# Fitting a minibinder to a head-tail adaptor protein

The target is the head-tail adaptor protein from Hyphomicrobiales.

Target sequence: MSALPLDPGQLTHRLALEAPNDESDGQGGSLGGWVQAGEVWARIEPIASPSFTDMAGGERAVVTHRILLRHRHGIGAGQRFREGERLFRIRLVRDPDETRRMLSCLCEEEAQ

Starting binder sequence: SLKEIQKNLANKLIKKGGFSIEKVIEFLDKVEAIYYKRGFKKASMLINQFADELFLLGKDLTKKELIEILKERIKKVKNKKAKEALEILLEAVQ

Predicted starting complex, target first:
């Protein structure tokens, strides 16, 4: 059975994609914060049993949601999606059937 | 005007180049972003859905096939702003 969950009619959440601001402060550091890198329509799926751990650096990461959208470049771990006050830290980005049709972003929703 | 912005975008991406489904999808993606920013959220969503449908059909979609798809979608869509965007695209690809 194919794991291709993209149905365009299900992409009903409007999300801003944000990336860490790495712009120089002129003193060897960065200005910090987040900059908007784009906006997308996507599907947000809660994960019923999100016990996903140890994705990078040995730290435990809780994956609470899967965010699905059309395949595109420029989306990766370390970025986040924003829907109003809701923030979804991207932990892993997958092409679930390896056909370059969609992306499945495994995300941790952050408390504000 | 919003219609003028879309016509200029279609001229830049579609009329001045050869047929490219990638440029058609780029046009639709730019239009849906503009629609969302201007408060036409339903139209934005509908245009994105169409862009996704074209993307899933793939790169072997011909110009003639796109024109047929556009004509049929224009008949079905009820949202006025979404219809307007599709009509601008149709004119640009013909």
């Amino acid at each position: 059975m194919s794991a291709l969950p993209l149905d365009p009619g299900q992409l009903t959440h409007r999300l801003a994609l944000e990336a860490p601001n790495d712009e120089s402060d002129g003193q060897g550091g960065s200005l910090g914060g987040w900059v908007q890198a784009g906006e997308v329509w996507a599907r947000i799926e809660p994960i019923a049993s999100p016990s996903f751990t140890d994705m990078a650096g040995g730290e435990r990461a809780v994956v609470t949601h899967r965010i699905l959208l059309r395949h595109r470049h420029g989306i990766g771990a370390g970025q986040r999606f924003r829907e109003g006050e809701r923030l979804f830290r991207i932990r892993l980005v997958r092409d679930p059937d390896e056909t370059r049709r969609m992306l499945s972003c495994l995300c941790e929703e952050e408390a504000q | 005007s919003l219609k003028e912005i879309q016509k200029n975008l279609a001229n830049k991406l579609i009329k001045k180049g050869g047929f490219s489904i990638e440029k058609v999808i780029e046009f639709l993606d730019k239009v849906e972003a503009i629609y969302y920013k201007r408060g036409f959220k339903k139209a934005s969503m509908l245009i994105n859905q169409f862009a996704d449908e074209l993307f899933l059909l793939g790169k072997d979609l011909t110009k003639k096939e796109l024109i047929e798809i556009l004509k049929e979608r224009i008949k079905k869509v009820k949202n006025k702003k979404a219809k307007e965007a599709l009509e601008i695209l149709l004119e640009a690809v013909q």

Every structure and outcome here is a model's prediction, and none has been checked by experiment.

## Around the target's Arg70 and Pro8

What are I25Y and D52E together likely to do to binding? Likely diminish it. The binder's Asp52, on helix 3, forms a salt bridge with target Arg70 and rests against Pro8, while binder Ile25, on helix 2, only grazes that arginine. Two larger side chains may crowd the site, but the mutant has no reliable pose to confirm this.

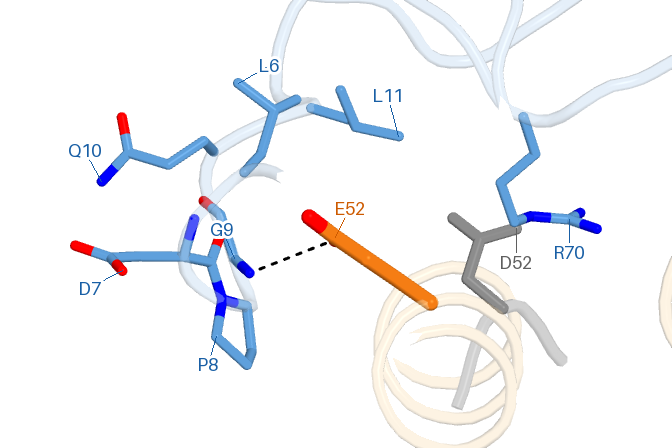
D52E near target Pro8, Leu11 and Arg70, with the old side chain gray, the new one orange and target residues blue. Throughout, dashed lines are the polar contacts of just the one model drawn; the text goes by what most predictions agree on, which may be fewer bonds.

How does Q49M affect the binder's recognition of the target? Predicted recognition suffers. On binder helix 3, Met49 lies against target Pro8 and Gly9 just as Gln49 does, so the contacts do not explain the loss. Perhaps a polar amide suits the nearby target backbone better.

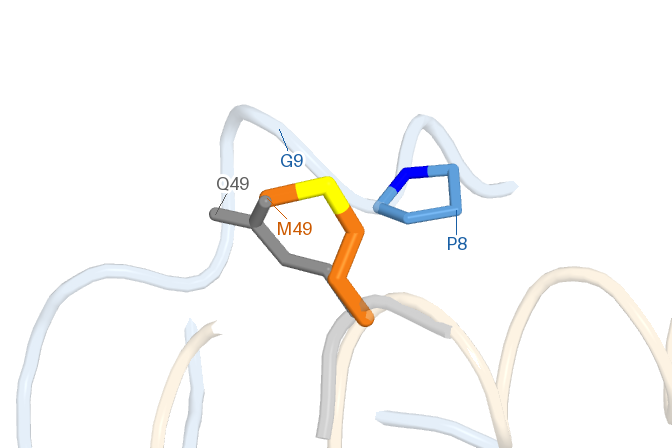
Q49M beside target Pro8 and Gly9.

Should we expect the mutant with N48Q and A51Y to keep, gain or lose binding? It is likely to lose a great deal. The binder's Asn48 touches target Trp41 and hydrogen-bonds to Arg70, which binder Ala51 just brushes. A longer amide and a bulky ring may not fit here, though the mutant cannot be placed with confidence.

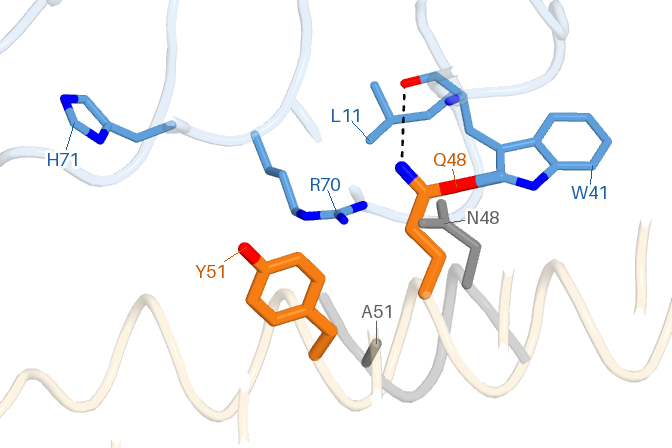
N48Q and A51Y among target Leu11, Trp41, Arg70 and His71.

Is D29W with Q49V a favourable change? No, it is predicted to be strongly unfavourable. Tryptophan cannot replace the salt bridge from binder Asp29 to target Arg70, and valine offers a shorter, branched side chain to target Pro8 and Gly9. No dependable pose emerges, and either edit could be responsible.

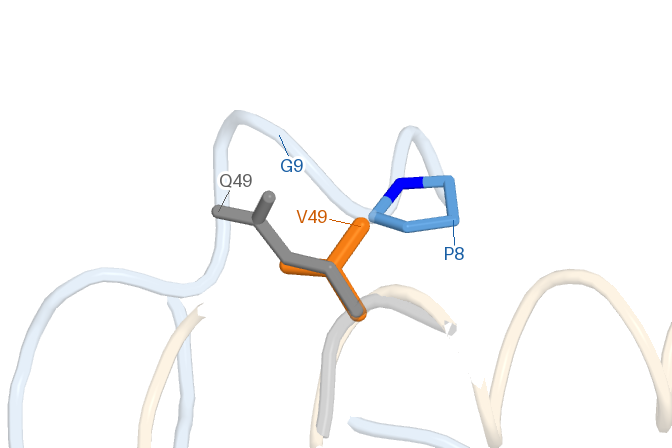
Q49V by target Pro8 and Gly9, with the mutant laid onto the earlier pose.

What might A51M, D52E, E53Q and L56I do to binding? They are expected to weaken it. Binder Ala51 and Asp52 sit by target Arg70, Glu53 meets target Pro8, and Leu56 nestles among target Leu6, Pro8 and Arg101. With this stretch of helix 3 reshaped, the binder's placement is uncertain and no single cause stands out.

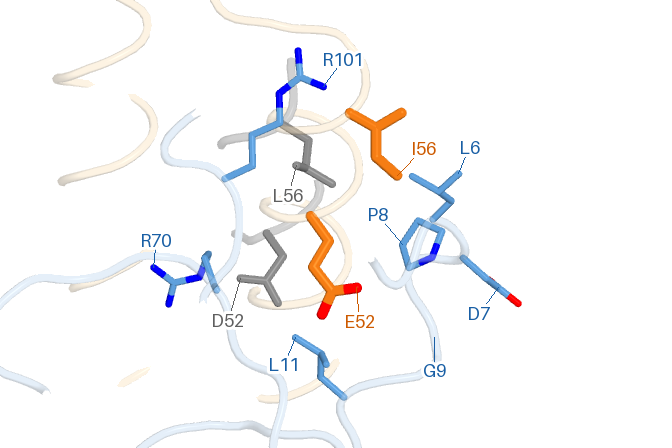
D52E and L56I near target Leu6, Pro8, Arg70 and Arg101.

## From the target's Arg14 and Trp41 to Leu4

What happens to recognition with E32D and M45V? It suffers badly in the prediction. Binder Glu32 pairs with the charge of target Arg14, and binder Met45 lies across target Thr12 and Trp41. Both replacements are shorter, so lost reach is a possible cause, but there is no trustworthy pose to inspect.

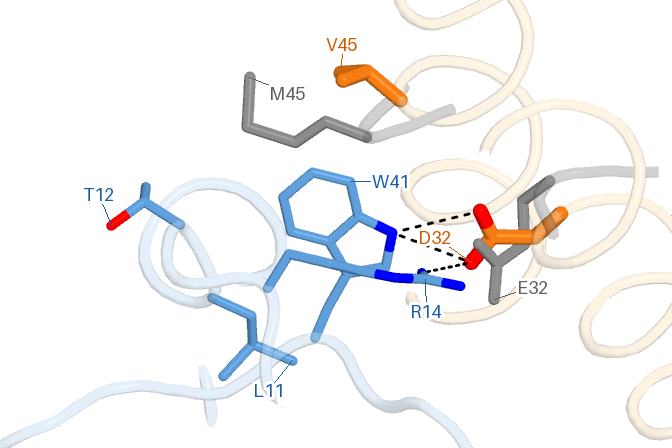
M45V and E32D beside target Thr12, Arg14 and Trp41.

Would a mutant carrying E32K, Y36S, N48D and L56A keep, gain or lose binding? It is likely to lose heavily. Binder Lys32 puts a positive charge where an acid paired with target Arg14, and Ser36 lacks the ring that covered target Arg14 and Trp41. The binder also gives up its Asn48 amide and most of its Leu56 side chain. Any of these could explain why no clear pose appears.

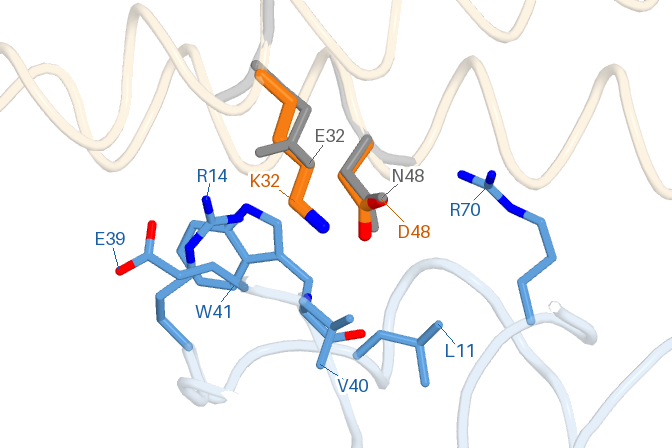
N48D and E32K near target Arg14, Trp41 and Arg70, with the mutant laid onto the earlier pose.

Could you say whether K12E, Y36F, E53Y and L86M are favourable together? Yes, they are predicted to be, and this mutant replaces the starting binder as the working design. Binder Phe36 still covers target Arg14 and Trp41 without the hydroxyl. Binder Tyr53 meets target Leu4, where Glu53 met Pro8, plausibly adding useful hydrophobic contact. Binder positions 12 and 86 make no lasting contact before or after.

Elsewhere, binder Glu32 gains packing against target Trp41 while Ser44 loses it, and binder Leu56 reaches target Pro5. No one edit can claim the gain.

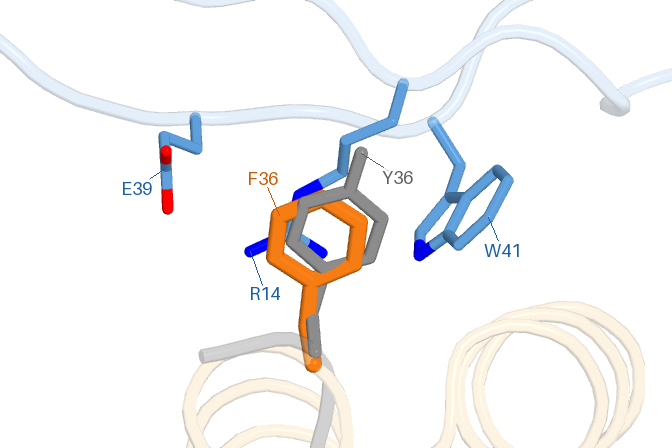
Y36F beside target Arg14, Glu39 and Trp41.

What are S44D, D52V, Y53R and L57I likely to do to this working design's binding? Likely diminish it sharply. Binder Ser44 hydrogen-bonds to target Trp41, Asp52 pairs with target Arg70, and Tyr53 leans on target Leu4, which binder Leu57 only skims. Valine offers the arginine no polar partner, and the new charges may suit tryptophan and leucine poorly. The mutant's own contacts are unresolved.

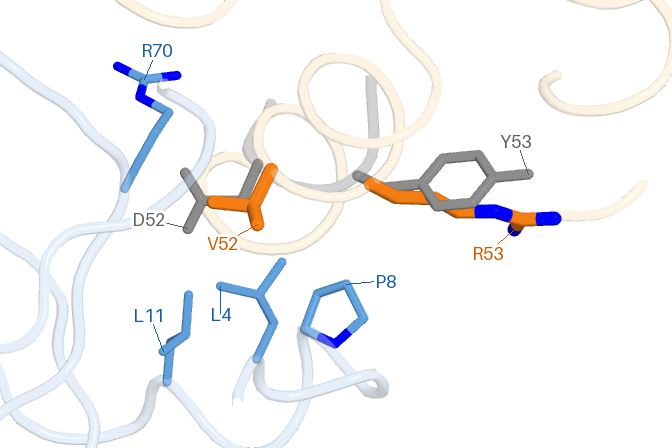
D52V and Y53R near target Leu4, Pro8, Leu11 and Arg70.

How does S44M alone affect recognition? Modelled recognition suffers greatly. Binder Ser44's hydrogen bond to target Trp41 disappears, Met44 finds no steady partner, and the binder docks differently. This suggests that the position needs a small polar side chain.

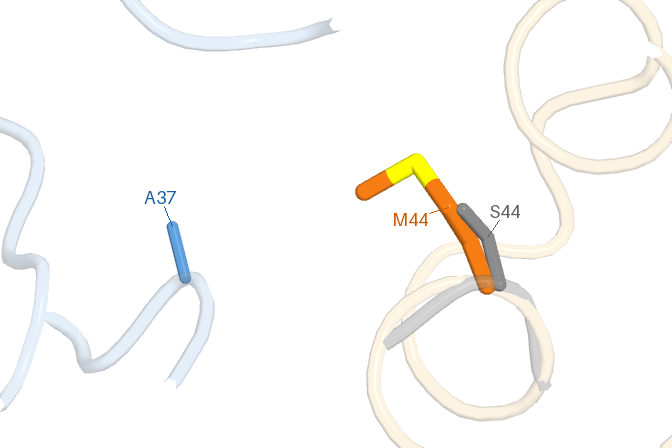
S44M with target Ala37, the old binder laid onto the new pose.

Is the mutant with I25V and E32D expected to keep, gain or lose binding? It is likely to gain, and both edits join the working design. Binder Val25, like Ile25, hardly reaches target Arg70. Binder Asp32 retains the salt bridge to target Arg14 and the hydrogen bond to Trp41, though it stops packing against that ring. These contacts leave the gain unexplained. Since aspartate can reach, suspicion for the earlier loss with E32D and M45V shifts toward M45V, although the surrounding sequence differs.

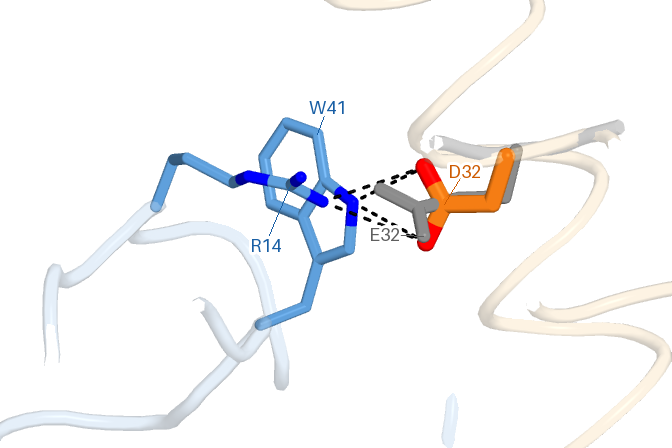
E32D beside target Arg14 and Trp41.

## The target's N-terminal stretch and nearby arginines

Is L56M a favourable change for binding? It is predicted to be neutral, and the working design keeps Leu56. Binder Met56 still meets target Leu4, Pro8 and Arg101, but loses target Pro5, Met102 and the backbone hydrogen bond to Arg101. Binder Ser44's bond to target Trp41 and Asp52's contact with target Leu11 also lapse. The contacts do not show why this costs so little.

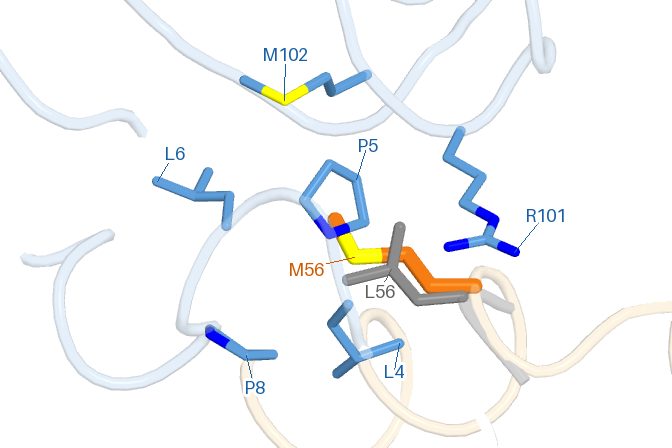
L56M among target Leu4, Pro5, Pro8, Arg101 and Met102.

What is D52S likely to do to binding? Likely enhance it, so the working design takes it on. Binder Ser52 trades the salt bridge with target Arg70 for a hydrogen bond and no longer presses on target Pro8 or Leu11. Meanwhile binder Gln49 gains a hydrogen bond to the backbone of target Leu11, Tyr53 reaches target Pro8, and Lys41 meets target Trp41 as binder Phe36 leaves it. A smaller polar residue may let helix 3 settle more comfortably. That would fit the losses with longer glutamate and nonpolar valine, though neither appears alone.

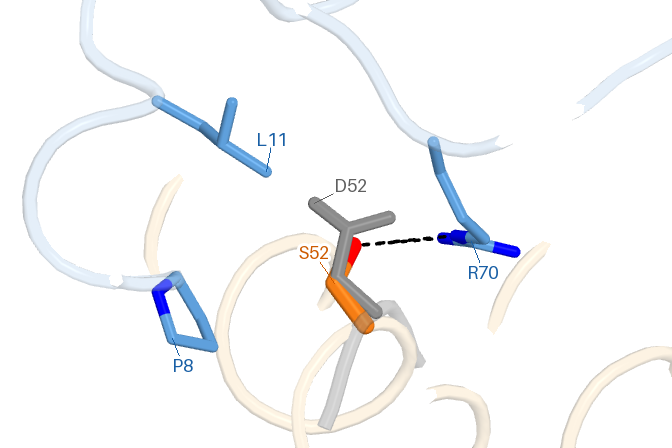
D52S beside target Pro8, Leu11 and Arg70.

## Across binder helices 2 and 3

How well does the binder recognise the target with F36K, M45L, A51S and L57F? Far less well, the model predicts. The binder shifts to another pose, in which its Lys36 lacks the contact Phe36 had with target Arg14, possibly through charge repulsion. Binder Leu45 meets target Arg14 and Trp41 instead of Thr12 and Trp41. Two formerly marginal binder positions engage, with Ser51 hydrogen-bonding to target Arg70 and Phe57 touching target Leu11, Thr12 and Arg43. New contacts need not mean a better design.

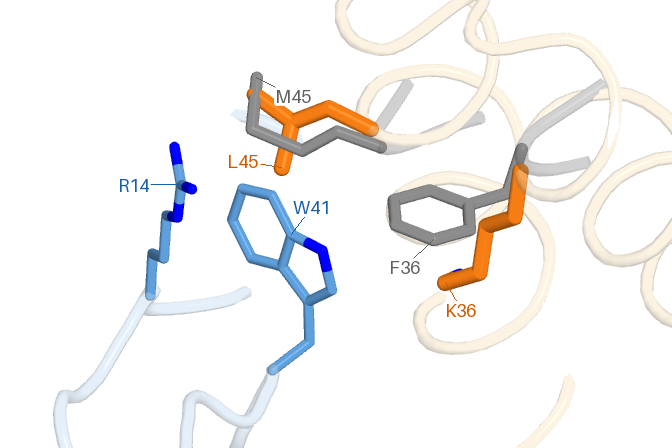
M45L and F36K near target Arg14 and Trp41, the old binder laid onto the new pose.

Do you expect F36W, Q49Y, A51D and F55V to preserve, raise or lower binding? They are likely to lower it steeply. The edits remove binder Gln49, which hydrogen-bonds to the target backbone at Gly9 and Leu11, and the Phe55 ring, which spans target Arg70, His71 and Arg101. They also add bulk near target Arg14 and charge near Arg70. Without a convincing pose, the cause stays open.

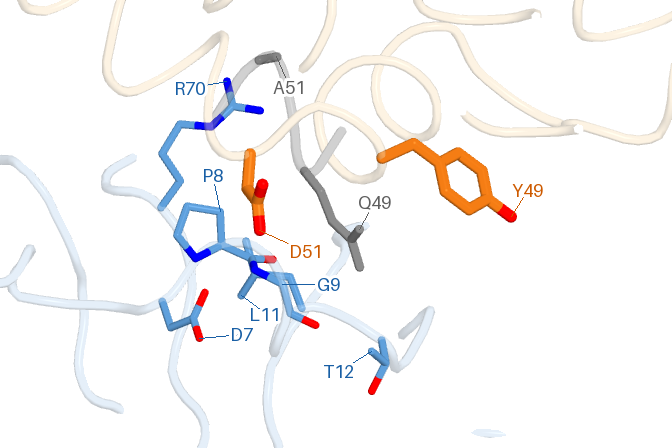
Q49Y and A51D near target Gly9, Leu11 and Arg70, with the mutant laid onto the earlier pose.

Would you call V25I with S44T favourable? No, the prediction is very unfavourable. Binder Ile25 remains at the fringe of target Arg70, while Thr44 rests against target Trp41 without serine's hydrogen bond. Binder Gln49 also loses its bond to target Leu11, although Phe36 picks up target Glu39 and Ser52 target Pro8. Threonine's extra methyl may nudge the helix, but V25I could contribute too.

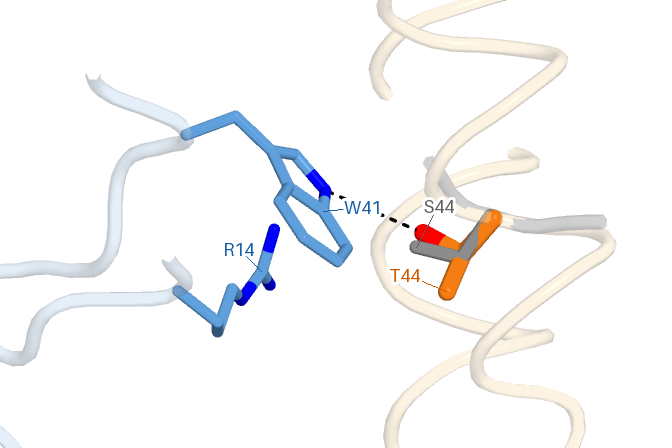
S44T beside target Arg14 and Trp41.

What should V25W, D29E, M45S and Q49H do to binding? They are expected to reduce it severely. The binder gains bulk near target Arg70, lengthens the acid paired with it, loses methionine's cover over target Thr12 and Trp41, and replaces the glutamine that bonds to the target backbone. The pose is too uncertain to separate these effects.

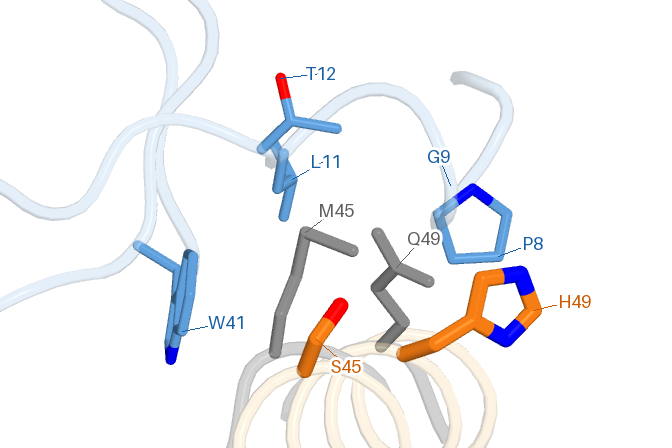
Q49H and M45S near target Gly9, Leu11, Thr12 and Trp41.

## The whole interface

The best design carries K12E, I25V, E32D, Y36F, D52S, E53Y and L86M. It is predicted to be far better than the start, with a confidently modelled interface.

Final binder sequence: SLKEIQKNLANELIKKGGFSIEKVVEFLDKVDAIYFKRGFKKASMLINQFASYLFLLGKDLTKKELIEILKERIKKVKNKKAKEAMEILLEAVQ

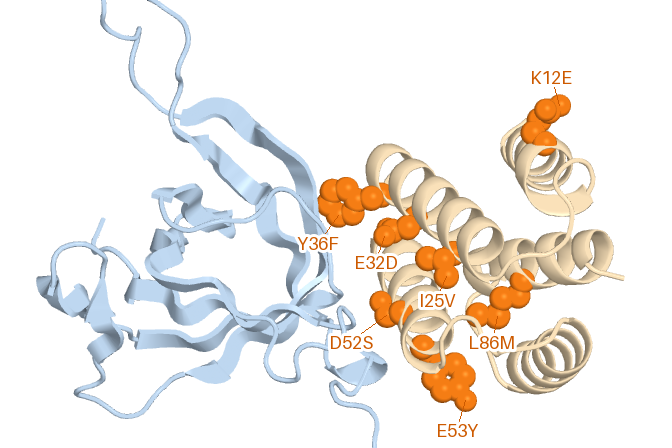
The final complex, with the target pale blue, the binder pale orange and side chains that differ from the start as orange spheres.

So what does this target want from a binder? On helix 2, the predictions favour acids at 29 and 32, facing target Arg70 and Arg14, and phenylalanine at 36 against target Arg14. On helix 3, they favour Lys41, Ser44, Met45 and Asn48 around target Trp41, combining long packing side chains with small hydrogen-bonding ones.

Single edits give the clearest guidance. The predictions prefer serine to methionine at binder position 44, glutamine to methionine at 49, and serine to aspartate at 52, even beside an arginine. The favoured design also has aromatic rings at 53 and 55 and leucine at 56, where methionine does about as well, together covering target Leu4, Pro8, His71 and Arg101.

The predictions argue against enlarging binder Ser44. More tentatively, because the edits come in groups, they discourage bulk at 51 and 52, positive charge facing target Arg14, and shortening binder Met45.